# Side-chain swaps in a minibinder against ribosomal protein uL22

Target, bacterial large ribosomal subunit protein uL22: MEAKAQARYSKIPPRKARAVLELIRGRGVEESLRTLQGTHTRGARTITKLLNSAVANALAGEGTVKVQSGELFVKAAWANEGPALKRFMPRAMGRATRIRKRTSHITIVVGLPEGAKGAKSAKREK

Starting minibinder, 64 residues: PEDEEDEEDAMDIAEVAINIARQEPDGKELFEKYKRELYRILKRNGFSEKHTRDAVEYFEEELQ

This is the structural model for those sequences.
């Protein structure tokens, strides 16, 4: 069982998005939401909204099978580079500096654990 | 400007890692593990050594 959500053209750089997604990948959904909601960054808000959407999709499952958000974990998450927004910053003497604002296409997949354990850390062993 | 944005991005990532560590019941026992993971994630995603070290330092300060 799994559900996904996608956000295209998110105003978050792909490197930042991927790093945040790596930190939550394999973690429980409720745990991840608490982490992201406690974080006061713009990128975290975007990912929080997307994670909530993936959870809502999972909870809207058809049939008599009920899934609780506490049983869901981040099964997969990735970001692809979107188009860069080109902007000009006005400068004195009629000059302008070109700046680039990167965007991302973000996908989060949530699901139920297939093993004997509930939400399980996918952290590396060392 | 790009260097400053990269630093801000690295700090934002560190904030997520800090909040993860604070939620774990054994977060203090796994402090070095989370710090090492933060470093690796930043480097793997192309952040400079300077920005990575600054972010890891922020992580250390916030959890001690």
């Amino acid at each position: 069982m799994e559900a996904k959500a996608q956000a295209r053209y998110s105003k978050i750089p792909p490197r930042k998005a991927r790093a945040v997604l790596e930190l939550i990948r394999g973690r429980g959904v409720e745990e991840s939401l608490r982490t992201l909601q406690g974080t006061h960054t713009r990128g975290a808000r975007t990912i929080t909204k997307l994670l909530n959407s993936a959870v809502a999709n999972a909870l809207a499952g058809e049939g008599t099978v009920k899934v609780q958000s506490g049983e869901l974990f981040v099964k997969a998450a990735w970001a692809n580079e979107g188009p860069a927004l080109k902007r000009f910053m006005p400068r004195a003497m009629g000059r302008a500096t070109r700046i680039r604002k990167r965007t991302s296409h973000i996908t989060i997949v949530v699901g139920l654990p297939e093993g004997a354990k509930g939400a399980k850390s996918a952290k590396r062993e060392k | 400007p790009e260097d400053e944005e990269d630093e801000e991005d690295a700090m934002d990532i560190a904030e997520v890692a800090i909040n993860i560590a604070r939620q774990e019941p054994d977060g203090k026992e796994l402090f070095e593990k989370y710090k090492r993971e933060l470093y690796r994630i930043l480097k793997r995603n192309g952040f400079s050594e300077k920005h990575t070290r600054d972010a890891v330092e922020y992580f250390e300060e916030e959890l001690q």

The site centered on a helical, nonpolar patch of the target (Ala19, Val20 and Leu23), bordered by Thr35, Thr39, basic Arg15, Lys16 and Arg27, and acidic Glu22. The binder laid helix 1 across this surface, while helix 2 and the following loop met the side bearing target Glu22 and Arg15.

All structures and binding effects described here were computed, not measured. Each trial applied one or two swaps to the incumbent, the best binder design so far.

## Trial 1: p.Ile13Val and p.Asn45Lys

Binder Ile13 in helix 1 rested against target Lys16 and Ala19, while Asn45 in helix 2 touched target Ala19 and hydrogen-bonded to Glu22. The predicted effect was strongly negative, leaving no reliable binding pose. Lost packing from the shorter valine, or a lysine near target arginines, could have been responsible.

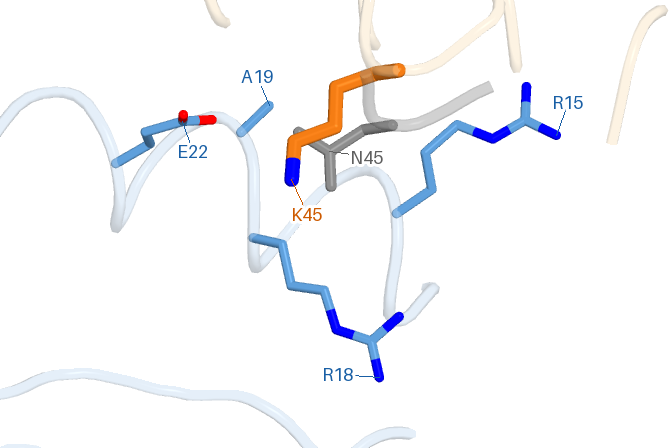
p.Asn45Lys near target Arg15, Arg18, Ala19 and Glu22, with the old side chain gray, the new one orange and target residues blue. Each close-up shows one of several predicted models, with close polar atoms joined by dashes; the description keeps to bonds found in a majority of the models.

## Trial 2: p.Val16Met and p.Arg40Glu

Binder Val16 in helix 1 sat among target Val20, Leu23 and Thr39; Arg40 in helix 2 had no lasting target contact. The modelled interaction got weaker. Methionine additionally reached target Leu36, but neighboring contacts were lost, including binder Ala17 with target Leu23. Crowding was plausible, although the charge reversal may also have mattered.

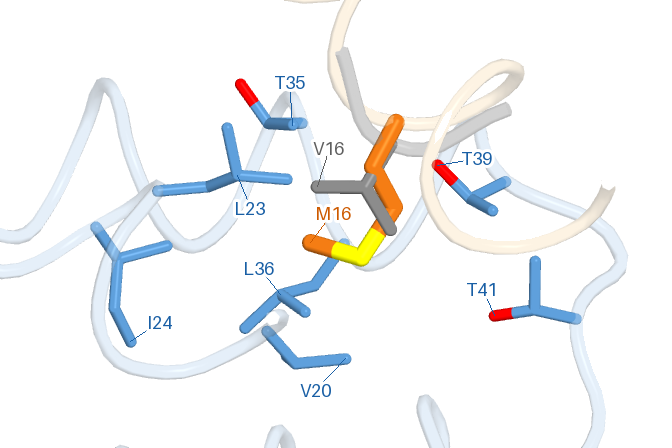
p.Val16Met among target Val20, Leu23, Leu36 and Thr39.

## Trial 3: p.Asp12Glu and p.Asn45Met

Binder Asp12 in helix 1 touched target Thr41 and formed a salt bridge with Lys16; binder Asn45 hydrogen-bonded to target Glu22. The pair was computed to be unfavorable. Glu12 kept the same partners, whereas Met45 lay against target Arg15, Arg18 and Ala19 without bonding to Glu22. Binder Gly46 and Gln23 also lost hydrogen bonds, so the added packing may not have repaid the polar losses.

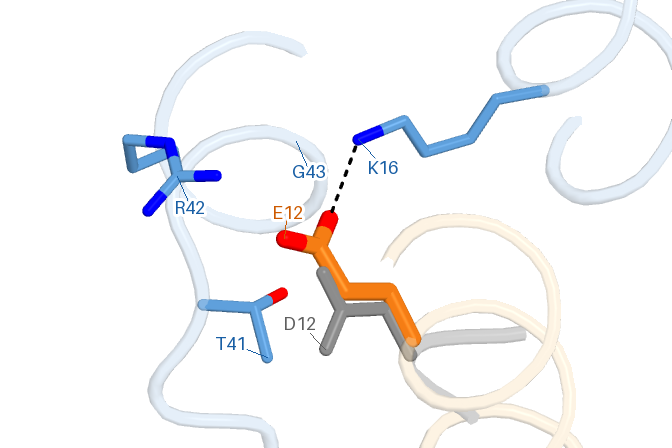
p.Asp12Glu beside target Lys16 and Thr41.

## Trial 4: p.Ala17Pro

Binder Ala17 in helix 1 contacted target Leu23. The swap was expected to reduce affinity sharply, and no dependable pose emerged. Proline lacks the backbone amide hydrogen that a helix needs, so it probably distorted the main binding helix.

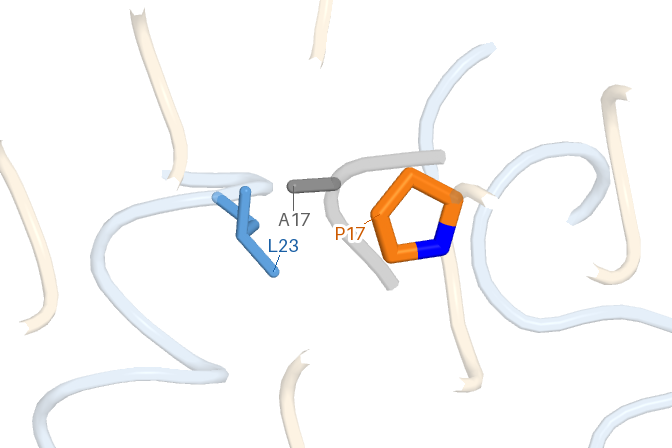
p.Ala17Pro next to target Leu23.

## Trial 5: p.Lys33Arg

Binder Lys33 in helix 2 made no persistent target contact. The predicted effect was neutral, and the incumbent stayed. Arginine kept the charge and likewise found no partner. The hydrogen bond from binder Gln23 to target Arg34 disappeared at no apparent cost.

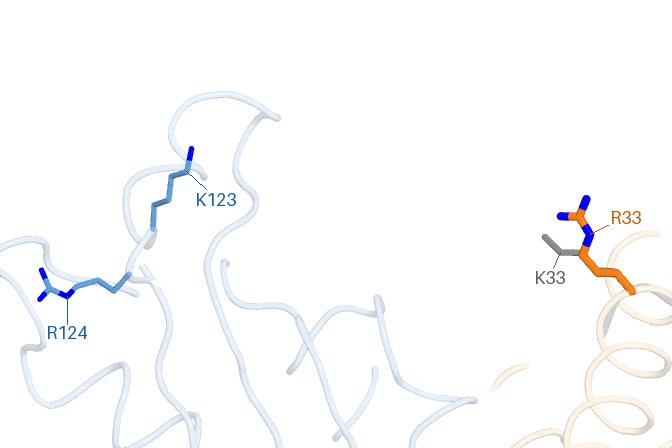
p.Lys33Arg with target Lys123 and Arg124.

## Trial 6: p.Asp6Glu and p.Asn19Val

In helix 1, binder Asp6 formed a salt bridge with target Arg15, while Asn19 touched target Thr35 and hydrogen-bonded to Thr39 and the Gly38 backbone. Modelled binding was essentially unchanged, and neither swap was kept. Glu6 preserved the bridge, and Val19 settled against both threonines, perhaps offsetting the lost hydrogen bonds.

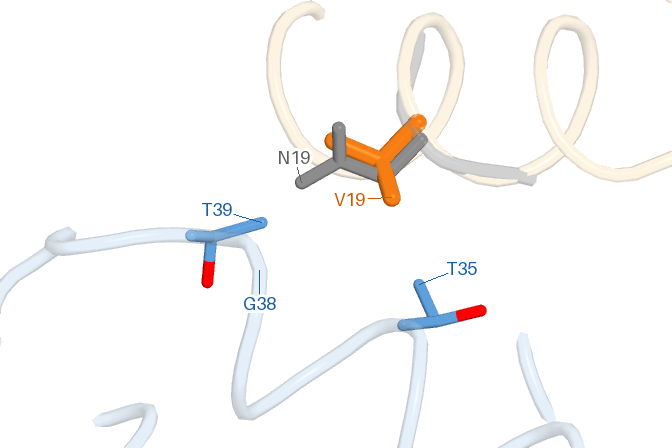
p.Asn19Val near target Thr35, Gly38 and Thr39.

## Trial 7: p.Pro1Ser

Pro1, at the binder's N-terminus, had no stable contact with the target. The predicted effect was positive, and Ser1 was carried forward. Serine had no steady partner either, and binder Gln23 lost a hydrogen bond to target Arg34, so the contacts did not explain the gain.

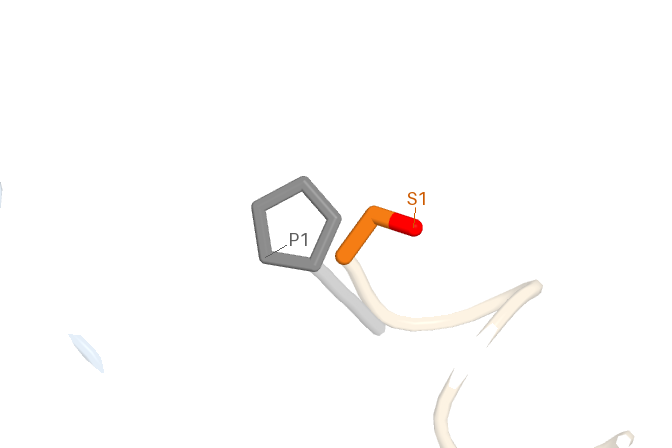
p.Pro1Ser, with no target residue close enough to draw.

## Trial 8: p.Glu24Gln and p.Phe47Leu

Both positions lay in binder loops: Glu24 paired with target Arg27 close to the like-charged Glu31, and Phe47 leaned on target Arg15. The combination was computed to be highly unfavorable, with no credible pose. Removing a charge and an aromatic ring may have loosened both ends of the interface, but their shares were unresolved.

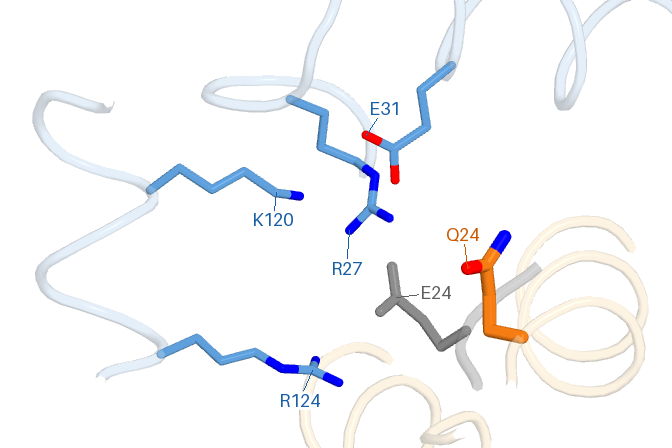
p.Glu24Gln overlaid on the incumbent's pose, near target Arg27 and Glu31.

## Trial 9: p.Val16Leu

Binder Val16 nestled against target Val20, Leu23 and Thr39. Leucine was expected to reduce affinity. It added target Thr35 and Leu36 as partners but, as with methionine, binder Ile13 shifted from target Lys16 to Val20, and binder Ala17 left target Leu23. A larger side chain seemed to gain its own contacts by displacing its neighbors.

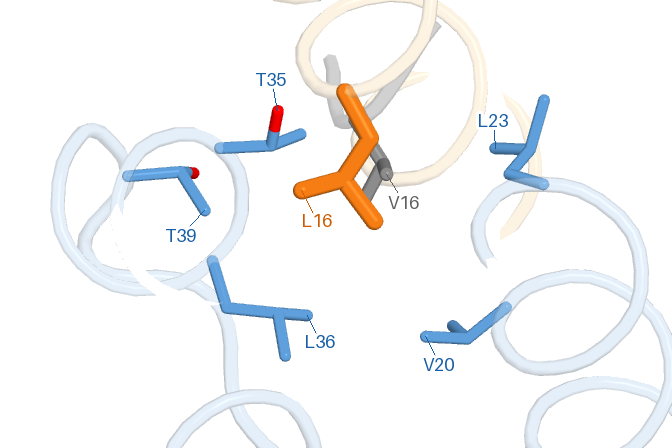
p.Val16Leu among target Val20, Leu23, Thr35, Leu36 and Thr39.

## Trial 10: p.Arg44Tyr

Binder Arg44 in helix 2 formed a salt bridge with target Glu22. The swap was computed to be neutral and was not retained. Tyrosine only grazed Glu22, suggesting that this bridge contributed little.

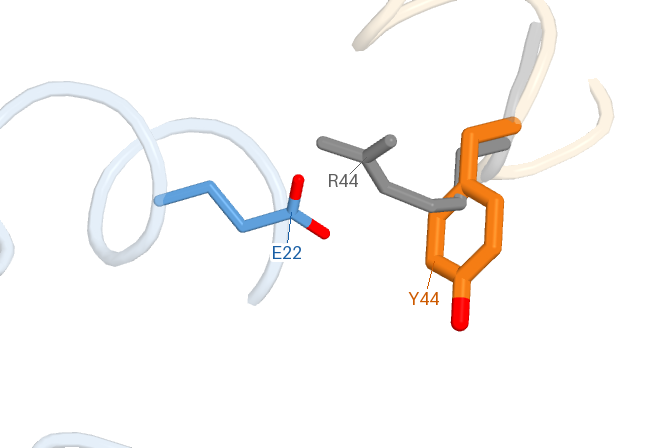
p.Arg44Tyr beside target Glu22.

## Trial 11: p.Glu8Asp and p.Ile41Tyr

Binder Glu8 in helix 1 scarcely reached target Arg42, whereas Ile41 in helix 2 pressed against target Ala19, Glu22 and Leu23. The modelled interaction became far weaker, and the binder could not be placed reliably. Bulky tyrosine in a snug position was the likelier cause, though it was not tested alone.

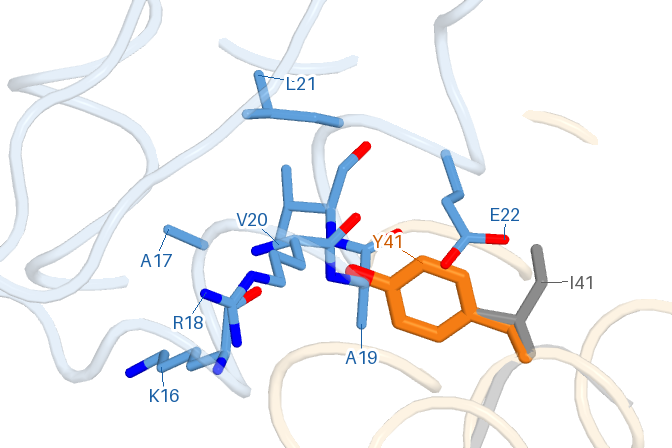
p.Ile41Tyr overlaid on the incumbent's pose, near target Arg18, Ala19 and Glu22.

## Trial 12: p.Asp9Met and p.Val16Ser

Binder Asp9 in helix 1 made a salt bridge with target Lys16, and binder Val16 covered target Val20, Leu23 and Thr39. A large loss of affinity was predicted, with no trustworthy pose. One swap removed a complementary charge and the other put a small polar group on nonpolar surface; either could have sufficed.

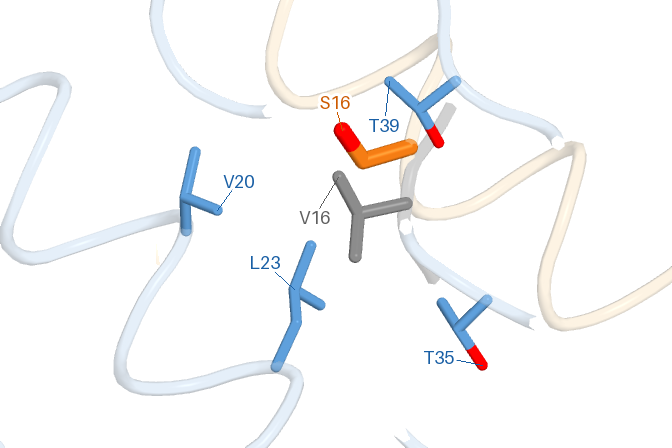
p.Val16Ser facing target Val20, Leu23, Thr35 and Thr39.

## Trial 13: p.Val16Ser and p.Arg44Asn

Binder Val16 occupied the nonpolar patch, and Arg44 paired with target Glu22. The predicted effect was severely negative, and the pose became uncertain. Because position 44 had tolerated losing its bridge in trial 10, suspicion fell on serine, although asparagine need not behave like tyrosine.

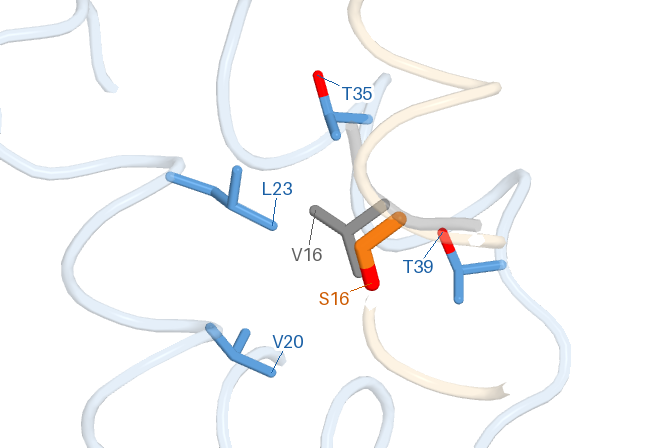
p.Val16Ser with target Val20, Leu23, Thr35 and Thr39.

## Trial 14: p.Asn19Val and p.Ile20Arg

Binder Asn19 hydrogen-bonded to target Gly38 and Thr39, while its helix 1 neighbor Ile20 touched target Leu23, Arg27 and Thr35. Together the swaps were expected to enhance affinity, and both joined the incumbent.

Val19 rested on target Thr35 and Gly38. Arg20 kept isoleucine's partners and added a hydrogen bond to the target Leu23 backbone, despite the nearby positive charge of target Arg27. Arginine can pack with its stem while bonding through its tip, which may explain the gain, but this swap was never isolated.

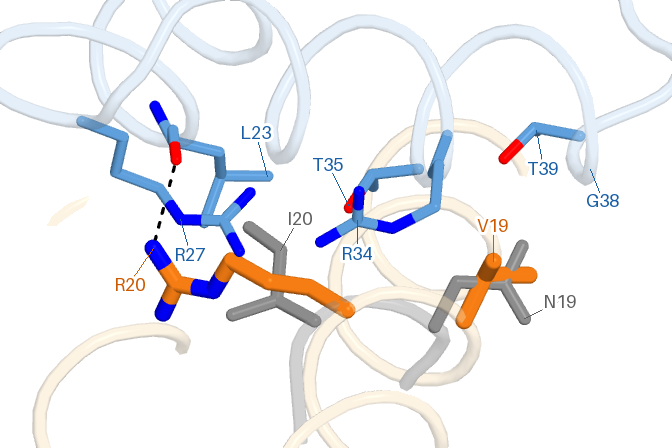
p.Ile20Arg and p.Asn19Val with target Leu23, Arg27, Thr35, Gly38 and Thr39.

## Trial 15: p.Asp12Leu and p.Asn45Phe

Binder Asp12 paired with target Lys16, and binder Asn45 touched target Ala19 while bonding to Glu22. These swaps were computed to be very unfavorable and gave no convincing pose. Each replaced a polar partner of a charged target residue with a larger hydrophobic group, probably leaving those charges unsatisfied.

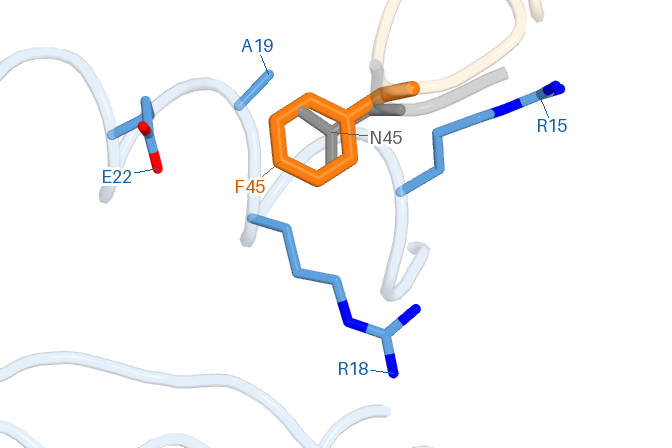
p.Asn45Phe near target Arg15, Arg18, Ala19 and Glu22.

## Trial 16: p.Ile13Thr

Binder Ile13 lay against target Lys16 and Ala19. With this swap alone, the modelled interaction grew much weaker and lacked a reliable pose. Threonine is also branched but is smaller and polar, so the position appeared to need nonpolar bulk, consistent with trial 1.

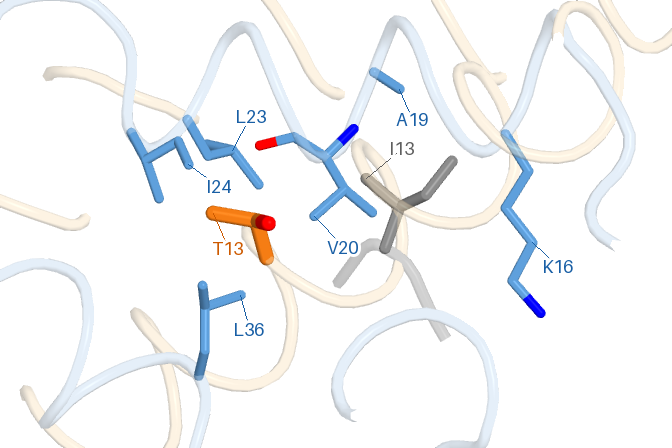
p.Ile13Thr overlaid on the incumbent's pose, near target Lys16, Ala19, Val20 and Leu23.

## Trial 17: p.Asp6Glu

Binder Asp6 held a salt bridge to target Arg15. Predicted affinity stayed about level, so aspartate remained. Glutamate kept the bridge and added packing against the same arginine, suggesting that side-chain length mattered little here.

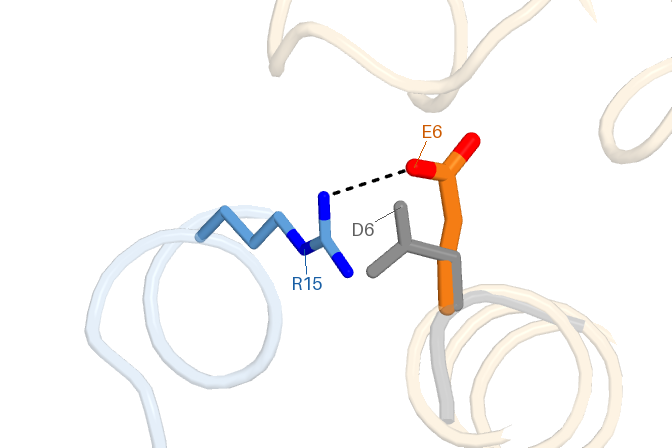
p.Asp6Glu beside target Arg15.

## Trial 18: p.Tyr34Ala and p.Arg40Gln

Neither Tyr34 nor Arg40, both in binder helix 2, consistently touched the target. The modelled interaction got stronger, and both swaps were kept. The new residues also stayed off the interface, but binder Val19 gained contact with target Thr39, and binder Gln23 traded hydrogen bonds to the target backbone for one to the Arg34 side chain. Altered helix packing or less positive charge near a basic target might have helped; neither swap could be credited alone.

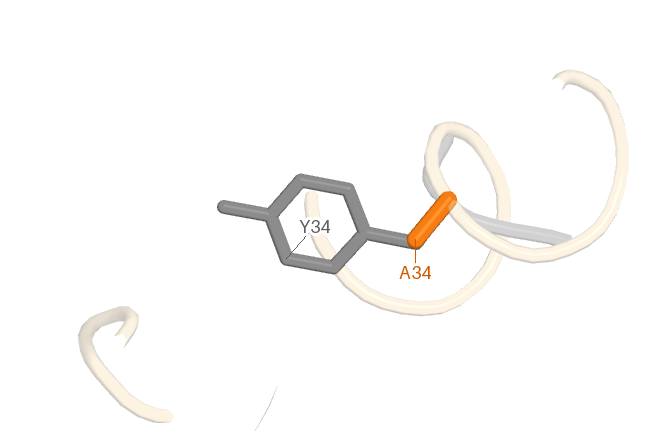
p.Tyr34Ala, with no target residue within drawing range.

## Trial 19: p.Asp6Arg and p.Asp12Asn

Binder Asp6 and Asp12 formed salt bridges with target Arg15 and Lys16, respectively. The predicted effect was strongly negative, with no well-defined pose. Reversing one charge and neutralizing the other probably undermined the attraction to this basic edge.

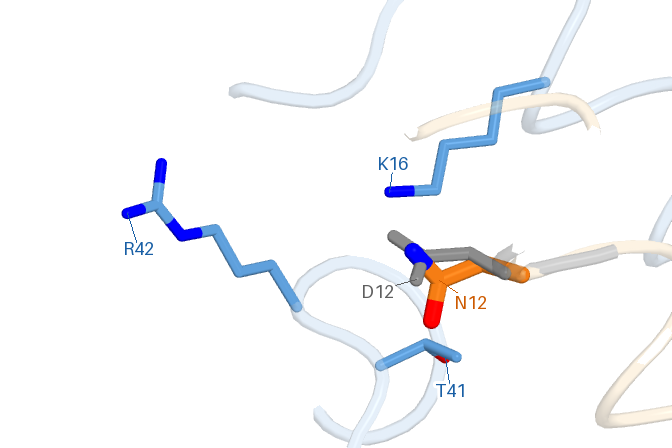
p.Asp12Asn overlaid on the incumbent's pose, near target Lys16, Thr41 and Arg42.

## The final design and what the predictions favor

The best design combined p.Pro1Ser, p.Asn19Val, p.Ile20Arg, p.Tyr34Ala and p.Arg40Gln. It was computed to be far more favorable than the start, with a confidently predicted interface.

Final sequence: SEDEEDEEDAMDIAEVAIVRARQEPDGKELFEKAKRELYQILKRNGFSEKHTRDAVEYFEEELQ

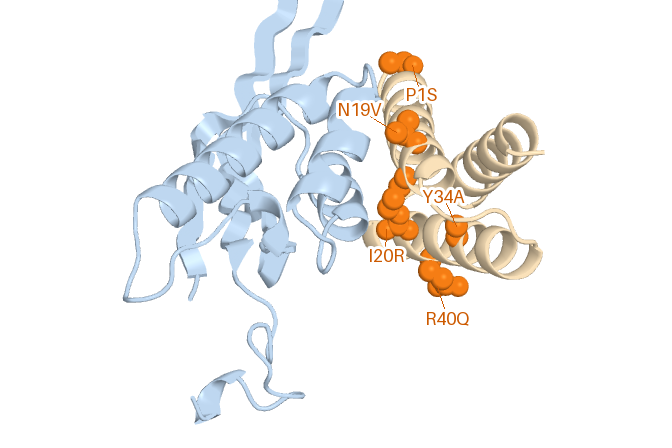
The final complex, with the target pale blue, the binder pale orange and side chains that differ from the start as orange spheres.

The predictions favored a closely fitted nonpolar center, with binder Ile13, Val16, Ala17 and Ile41 around target Ala19 and Leu23. Beside it, they favored binder Val19 and Arg20 as a pair, combining packing with a hydrogen bond to the target backbone.

Around that center, the preferred design offered acids to the target's bases: binder Asp6 (or glutamate) to Arg15, Asp9 and Asp12 to Lys16, Glu24 to Arg27, and the untested Glu2 to Arg100 and Arg102. It also kept binder Asn45 bonded to target Glu22 and binder Phe47 against target Arg15, although evidence for these rim positions came mostly from paired swaps. Binder positions 33 and 44 tolerated the single swaps tried.

The predictions argued against proline at binder position 17, a smaller polar residue at 13 and extra bulk at 16. Less directly, they disfavored serine at 16, tyrosine at 41, larger replacements for Asn45, and removal of the acids facing target Arg15 and Lys16.